The target is an HTH hxlR-type domain-containing protein from Hyphomicrobiales.

Target sequence: MFDFCSSMTEEQDGRARELIERAAAKWPLRILHVLSDAGAPLRFSRLMERVEGISQKVLTQTLRTLERDGLVIRTLYPQVPPRVEYELTPLGHDLLMQVVSLWRWIVEHLDDFDARKAVKLTAARG

Starting binder: MSEEFERLKKKFLKKVSKYLKENGDKLSKERLKYLKGMIERIIAFYRQQFESGKKDAEEIEAAFLFLLRRVKKFVKSQ

This is the structural model for those sequences.
Amino acid sequence: MFDFCSSMTEEQDGRARELIERAAAKWPLRILHVLSDAGAPLRFSRLMERVEGISQKVLTQTLRTLERDGLVIRTLYPQVPPRVEYELTPLGHDLLMQVVSLWRWIVEHLDDFDARKAVKLTAARG
Amino acid sequence: MSEEFERLKKKFLKKVSKYLKENGDKLSKERLKYLKGMIERIIAFYRQQFESGKKDAEEIEAAFLFLLRRVKKFVKSQ
Repeated sequence: MFDFCSSMTEEQDGRARELIERAAAKWPLRILHVLSDAGAPLRFSRLMERVEGISQKVLTQTLRTLERDGLVIRTLYPQVPPRVEYELTPLGHDLLMQVVSLWRWIVEHLDDFDARKAVKLTAARG
Repeated sequence: MSEEFERLKKKFLKKVSKYLKENGDKLSKERLKYLKGMIERIIAFYRQQFESGKKDAEEIEAAFLFLLRRVKKFVKSQ
């Protein structure tokens, strides 16, 4: 673990922090989750309905960021009127899995997050 | 290496097939086509991850279990 962290370049570390922050942020995470649970690609209006409380401005901005990061793909269907739909990419699916796994681990250990239960890794050090 | 990935893939697809036989009557042809395409694209991604060393066999198995949960939600969400 420490070797991994110390082996990262400053640029890699900065980029990773940005992506982790976005993956854990309220609106990006809820959008990824809604798209994961959807039975089909979703139009903007359907996303607005399912991501309760999000404004149109925030949804637009967040989708642009998620698309730029390769986590969501936007598809234009050439019809009249034109239809635009959003869905997870495989990378977005996999990133969501990583975040959900961490969330599950935390929830499963909620009772353990207590200084009164802390145990040293070594019993004695001279 | 590809042999171990194919084993895990076959195990996953067997579970999907069983679930669809038991629960898939409600899926339209269009939704089934989308589901199959989604699964294919994600399997291709997992294969690339395994072949590149970014995921080992244990991680691939966990990834397929997560995908199976998503498949089940897809089928139930009608």

Every structure and every shift in binding described here comes from computation, with nothing measured.

What's the predicted binding outcome of Y46F in the starting binder? A large reduction. The binder's Tyr46, on helix 2, hydrogen-bonds to the target's His93. Phenylalanine keeps the ring but lacks the hydroxyl, and the mutant cannot be placed reliably on the target, which suggests that this polar tip is an anchor. The starting design remains the incumbent, the best so far.

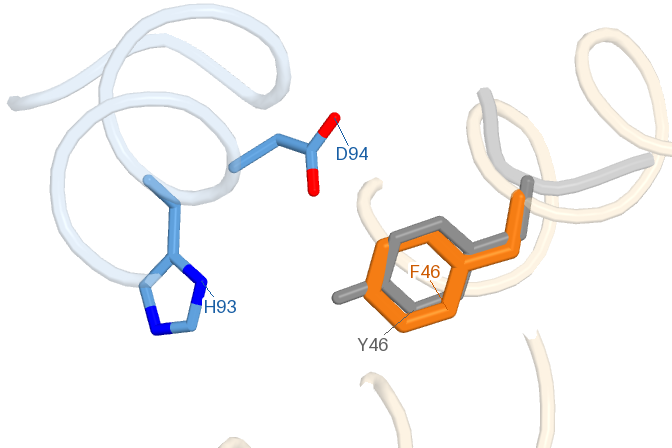
Y46F beside target His93 and Asp94, with the old side chain gray, the new one orange and the target's residues blue. Dashes in these pictures mark polar contacts in a single prediction; some don't hold up in repeat predictions, and the text doesn't count them.

True or false: with K55Y, the binder is expected to bind less well than the incumbent? True, so the incumbent stays. Lys55, in a binder loop, forms a salt bridge with the target's Asp94. Tyrosine offers packing and a hydrogen bond instead, while the binder's Tyr46 switches its hydrogen bond from target His93 to Asp94. Either the lost charge pair or that switch could be responsible.

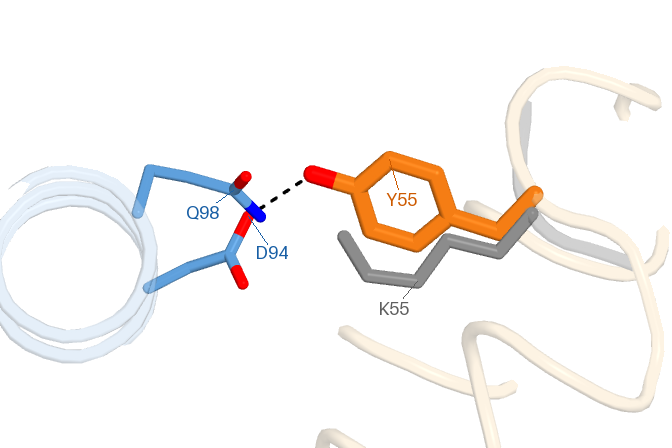
K55Y with target Asp94 and Gln98.

Do K10E and Y34R together leave predicted binding better or worse than the incumbent's? Worse, and neither is kept. Binder position 10, on helix 1, makes no lasting contact either way. Tyr34, on helix 2, rests against the target's Gly39, Ala40 and Pro41 and hydrogen-bonds to its Glu87. Arginine holds none of these contacts, probably the main cost, and the binder's Arg70 also loses its bond to the backbone of target Ser36.

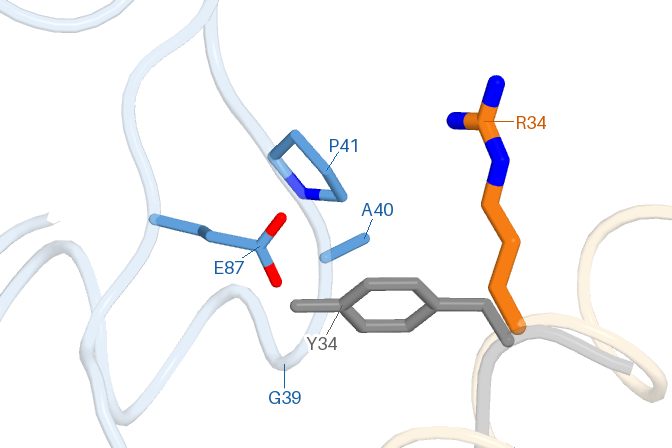
Y34R near target Gly39, Ala40, Pro41 and Glu87.

Does F45V leave binding intact? No, it is predicted to impair binding severely. Phe45, on binder helix 2, lies across the target's Pro90, Leu91 and Asp94. With valine, no dependable complex emerges, plausibly because so short a side chain cannot cover that patch. Phe45 stays.

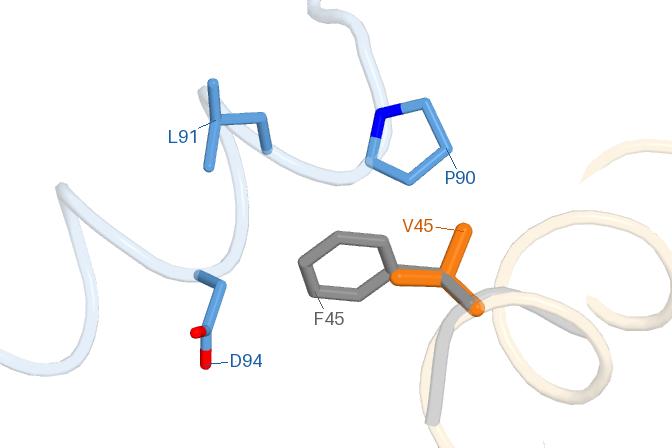
F45V laid onto the incumbent's pose, with target Pro90, Leu91 and Asp94.

Would you keep the mutant with I42M and Y46F, or drop it? Drop it; computed binding suffers greatly. Ile42, on binder helix 2, nestles against the target's Pro90 and His93, but the mutant has no trustworthy bound arrangement. Y46F was already very damaging alone, so this says little about methionine.

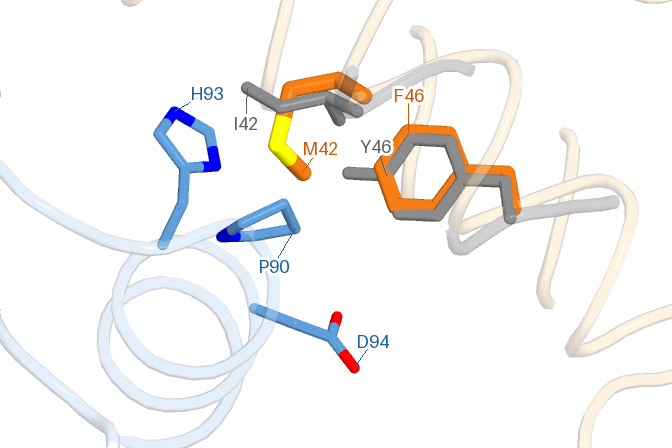
I42M and Y46F with target Pro90, His93 and Asp94.

What's the modelled outcome of Y34F with R70L? A steep reduction in binding, so both are discarded. The binder's Tyr34 loses the hydroxyl that bonds to target Glu87. Arg70, on binder helix 3, hydrogen-bonds to the target's His93 and Ser36 backbone, which a leucine side chain cannot do. The mutant's placement is uncertain, and the two losses cannot be weighed separately.

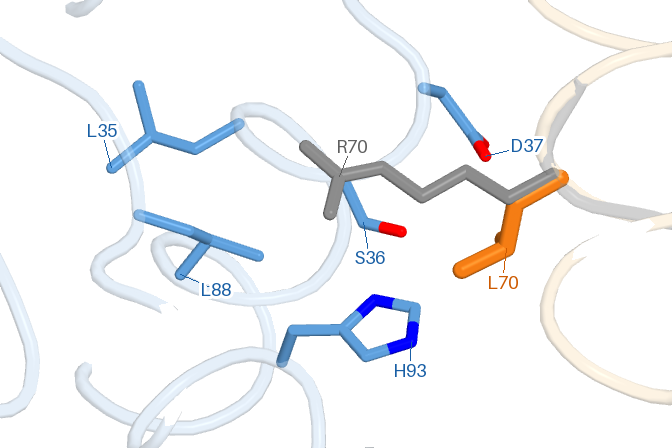
R70L overlaid on the incumbent's pose, among target Leu35, Ser36, Asp37, Leu88 and His93.

True or false: with Y34T and F45I, predicted binding falls below the incumbent's? True, far below, and the incumbent stands. Short, branched side chains replace two binder rings, one covering the target's Gly39 to Pro41 loop and the other its Pro90, Leu91 and Asp94. No convincing complex results. Lost packing surface is a likely cause, though either mutation might suffice.

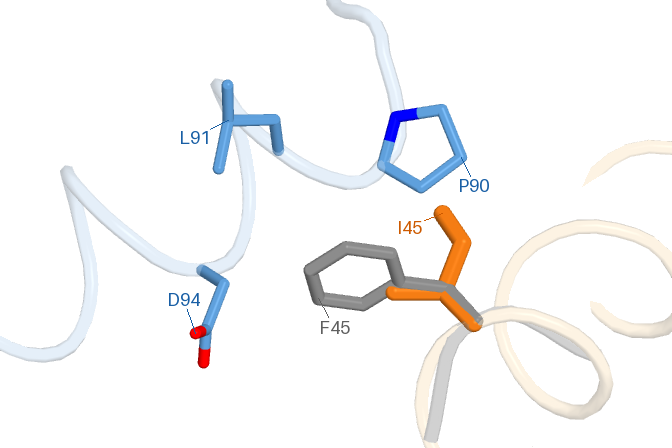
F45I laid onto the incumbent's pose, beside target Pro90, Leu91 and Asp94.

Can you tell whether K73R with S77N leaves predicted binding better or worse? Better, and this mutant becomes the incumbent. Both sit on binder helix 3. Arg73 preserves lysine's packing and salt bridge with the target's Asp37 and adds a hydrogen bond to its Ser36. Where Ser77 only grazes target Gly39, Asn77 hydrogen-bonds to the Asp37 backbone. Both new side chains extend their polar groups farther, which may help, but neither can be credited alone.

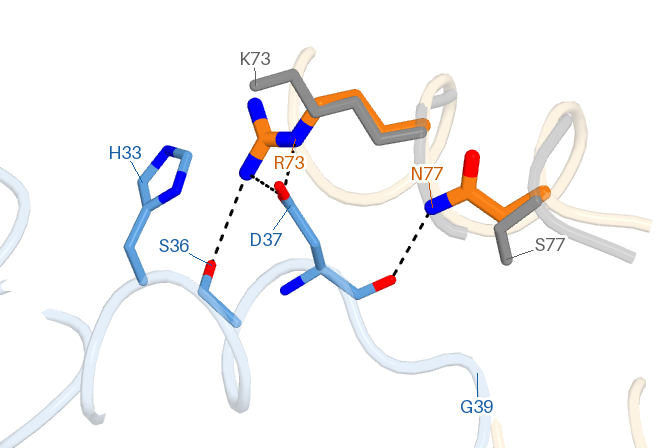
K73R and S77N with target His33, Ser36, Asp37 and Gly39.

Do Y34L and R41E leave binding intact? No, modelled binding is badly impaired, and the pair is dropped. The binder's Leu34 merely brushes target Ala40, giving up tyrosine's loop packing and hydrogen bond. Arg41, also on helix 2, forms a salt bridge with target Glu87, whereas glutamate puts one negative charge beside another. New packing, including binder Glu41 against target Pro90, apparently cannot compensate.

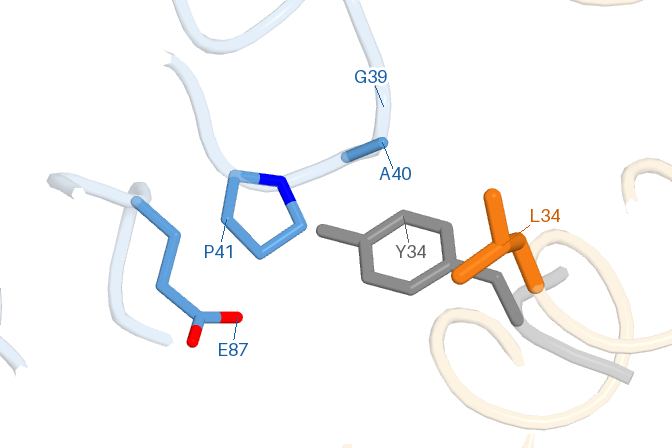
Y34L near target Gly39, Ala40, Pro41 and Glu87.

Would you keep or drop K55G with A62L? Drop it; binding is expected to suffer heavily. Glycine removes the binder loop's salt bridge to target Asp94, while leucine adds bulk on helix 3, where Ala62 only skims target Met97. Lost attraction, a looser loop or crowding could each matter, but there is no reliable bound structure to distinguish them.

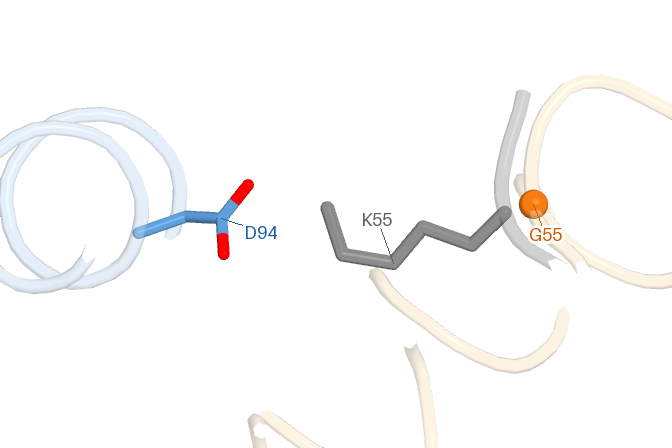
K55G overlaid on the incumbent's pose, with target Asp94.

What do I42V and R73M do to predicted binding? They reduce it, so the incumbent holds. The binder's shorter Val42 still meets target His93 but no longer reaches Pro90. Its uncharged Met73 lies against target Asp37 without the salt bridge or the bond to Ser36. Binder Tyr46 also trades its hydrogen bond to target His93 for one to Asp94. Any of these changes may contribute.

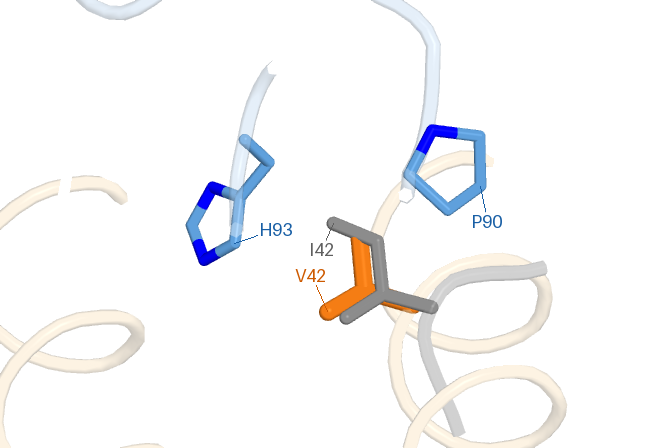
I42V with target Pro90 and His93.

True or false: with A62G, the binder no longer binds as well as the incumbent? False; it is predicted to bind about as well. Whether alanine or glycine, binder position 62 makes only glancing contact with target Met97, so the methyl group seems to add little. With no gain, Ala62 stays.

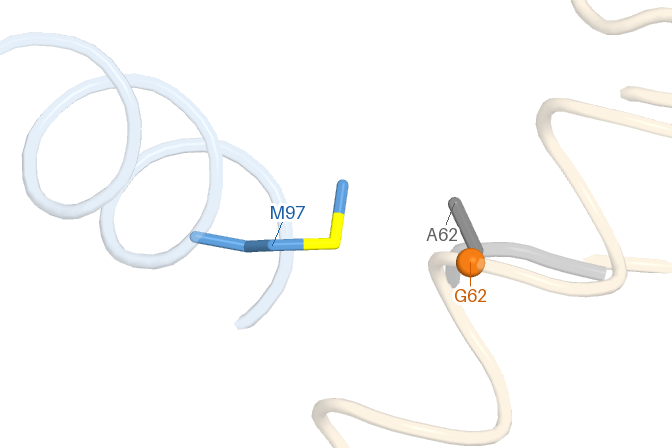
A62G beside target Met97.

Do K33E and F45Y leave computed binding better or worse? Better, and both pass into a new incumbent. Binder position 33, on helix 2, has no persistent target contact before or after. Tyr45 retains the ring's packing against the target's Pro90, Leu91 and Asp94 and adds a hydrogen bond to Asp94. That bond is the likelier explanation, although an effect of the charge reversal cannot be excluded.

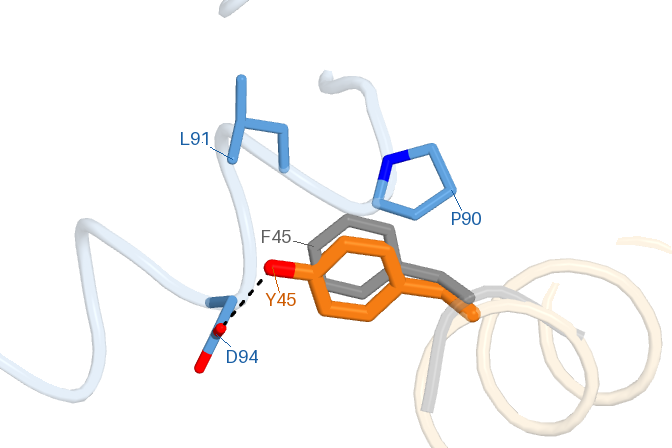
F45Y with target Pro90, Leu91 and Asp94.

Does Y34R with F66M leave binding intact? No, predicted binding drops sharply, and neither is retained. The binder's Arg34 scarcely reaches target Ala40, losing tyrosine's hold on the loop and Glu87. Phe66, on binder helix 3, spans the target's His93, Leu96 and Met97, while methionine meets only Met97. Binder Leu67 also loses contact with His93, and binder Arg31 its bond to the backbone of target Gly39. Both missing rings may contribute.

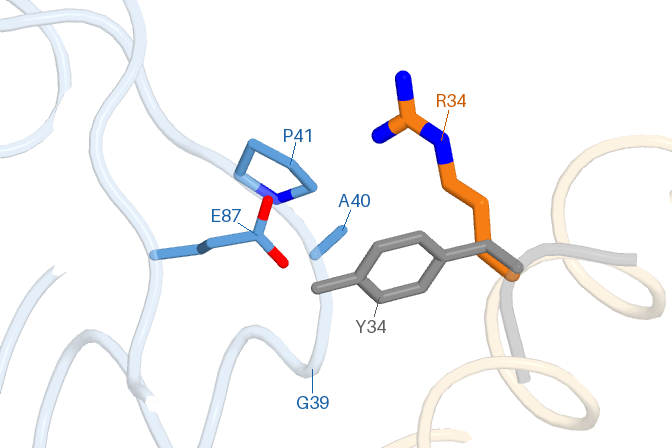
Y34R with target Gly39, Ala40, Pro41 and Glu87.

Would you keep the F74I mutant or drop it? Keep it; predicted binding improves greatly, making it the incumbent. On binder helix 3, Phe74 packs against target Gly39, whereas isoleucine engages both Gly39 and Asp37. The binder's Arg31 also gains packing against target Ala40, and its Arg70 a further hydrogen bond to target Ser36. The more compact side chain may let its neighbours settle closer to the target.

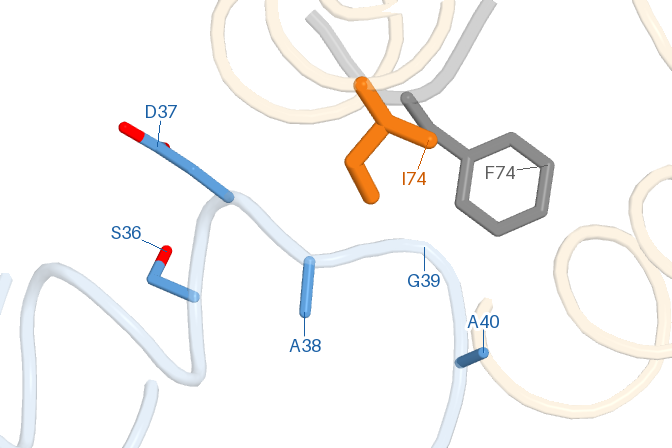
F74I alongside target Ser36, Asp37, Ala38, Gly39 and Ala40.

What's the expected binding outcome of F66M with I74L? A large reduction, leaving the incumbent in place. The binder gives up its ring against target His93, Leu96 and Met97 and changes the branching of the side chain against target Asp37 and Gly39. The mutant finds no credible placement. Both mutants containing F66M fare poorly, which casts suspicion on it, but it never appears alone.

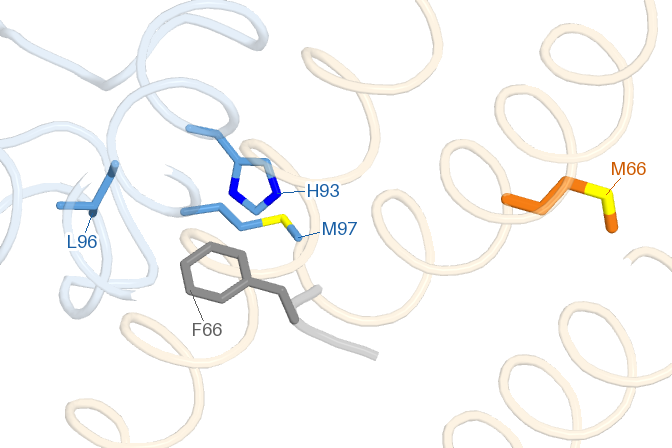
F66M laid onto the incumbent's pose, with target His93, Leu96 and Met97.

The best design overall carries K33E, F45Y, K73R, F74I and S77N, and is predicted to bind far better than the starting binder.

Final sequence: MSEEFERLKKKFLKKVSKYLKENGDKLSKERLEYLKGMIERIIAYYRQQFESGKKDAEEIEAAFLFLLRRVKRIVKNQ

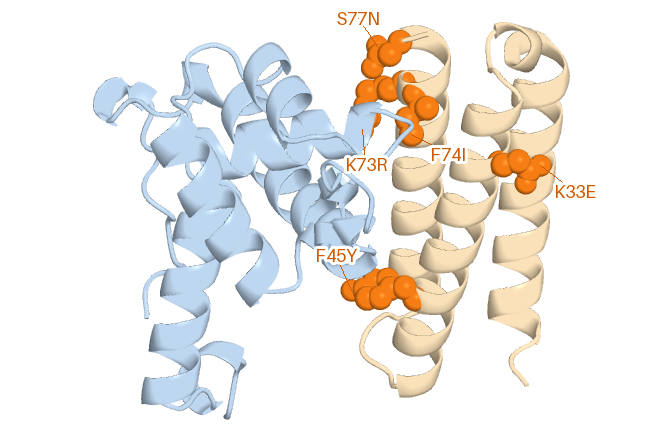
The whole final complex, with the target pale blue, the binder pale orange and the side chains that differ from the start as orange spheres.

On binder helix 2, the predictions favor rings with polar tips: Tyr34 covering the target's Gly39 to Pro41 loop and bonding to Glu87, Tyr45 covering target Pro90 and Leu91 and bonding to Asp94, and Tyr46 bonding to target His93. Hydrophobic packing around that histidine comes from the binder's Ile42, Phe66 and Leu67.

They also favor positive partners for the target's acids, with binder Arg41, Lys55 and Arg73 facing Glu87, Asp94 and Asp37 respectively. On helix 3, Arg70 supplies hydrogen bonds to target Ser36 and His93, and isoleucine at binder position 74 gives the clearest single gain. The hydrogen bonds first seen from binder Arg73 and Asn77 do not persist in the final model, so their value is less certain.

The predictions argue against removing the hydroxyl of binder Tyr46, shrinking position 45 or replacing Lys55. On the weaker evidence of paired mutations, they also discourage giving up Tyr34, Arg70 or the ring at 66, and placing an acid opposite the target's Glu87.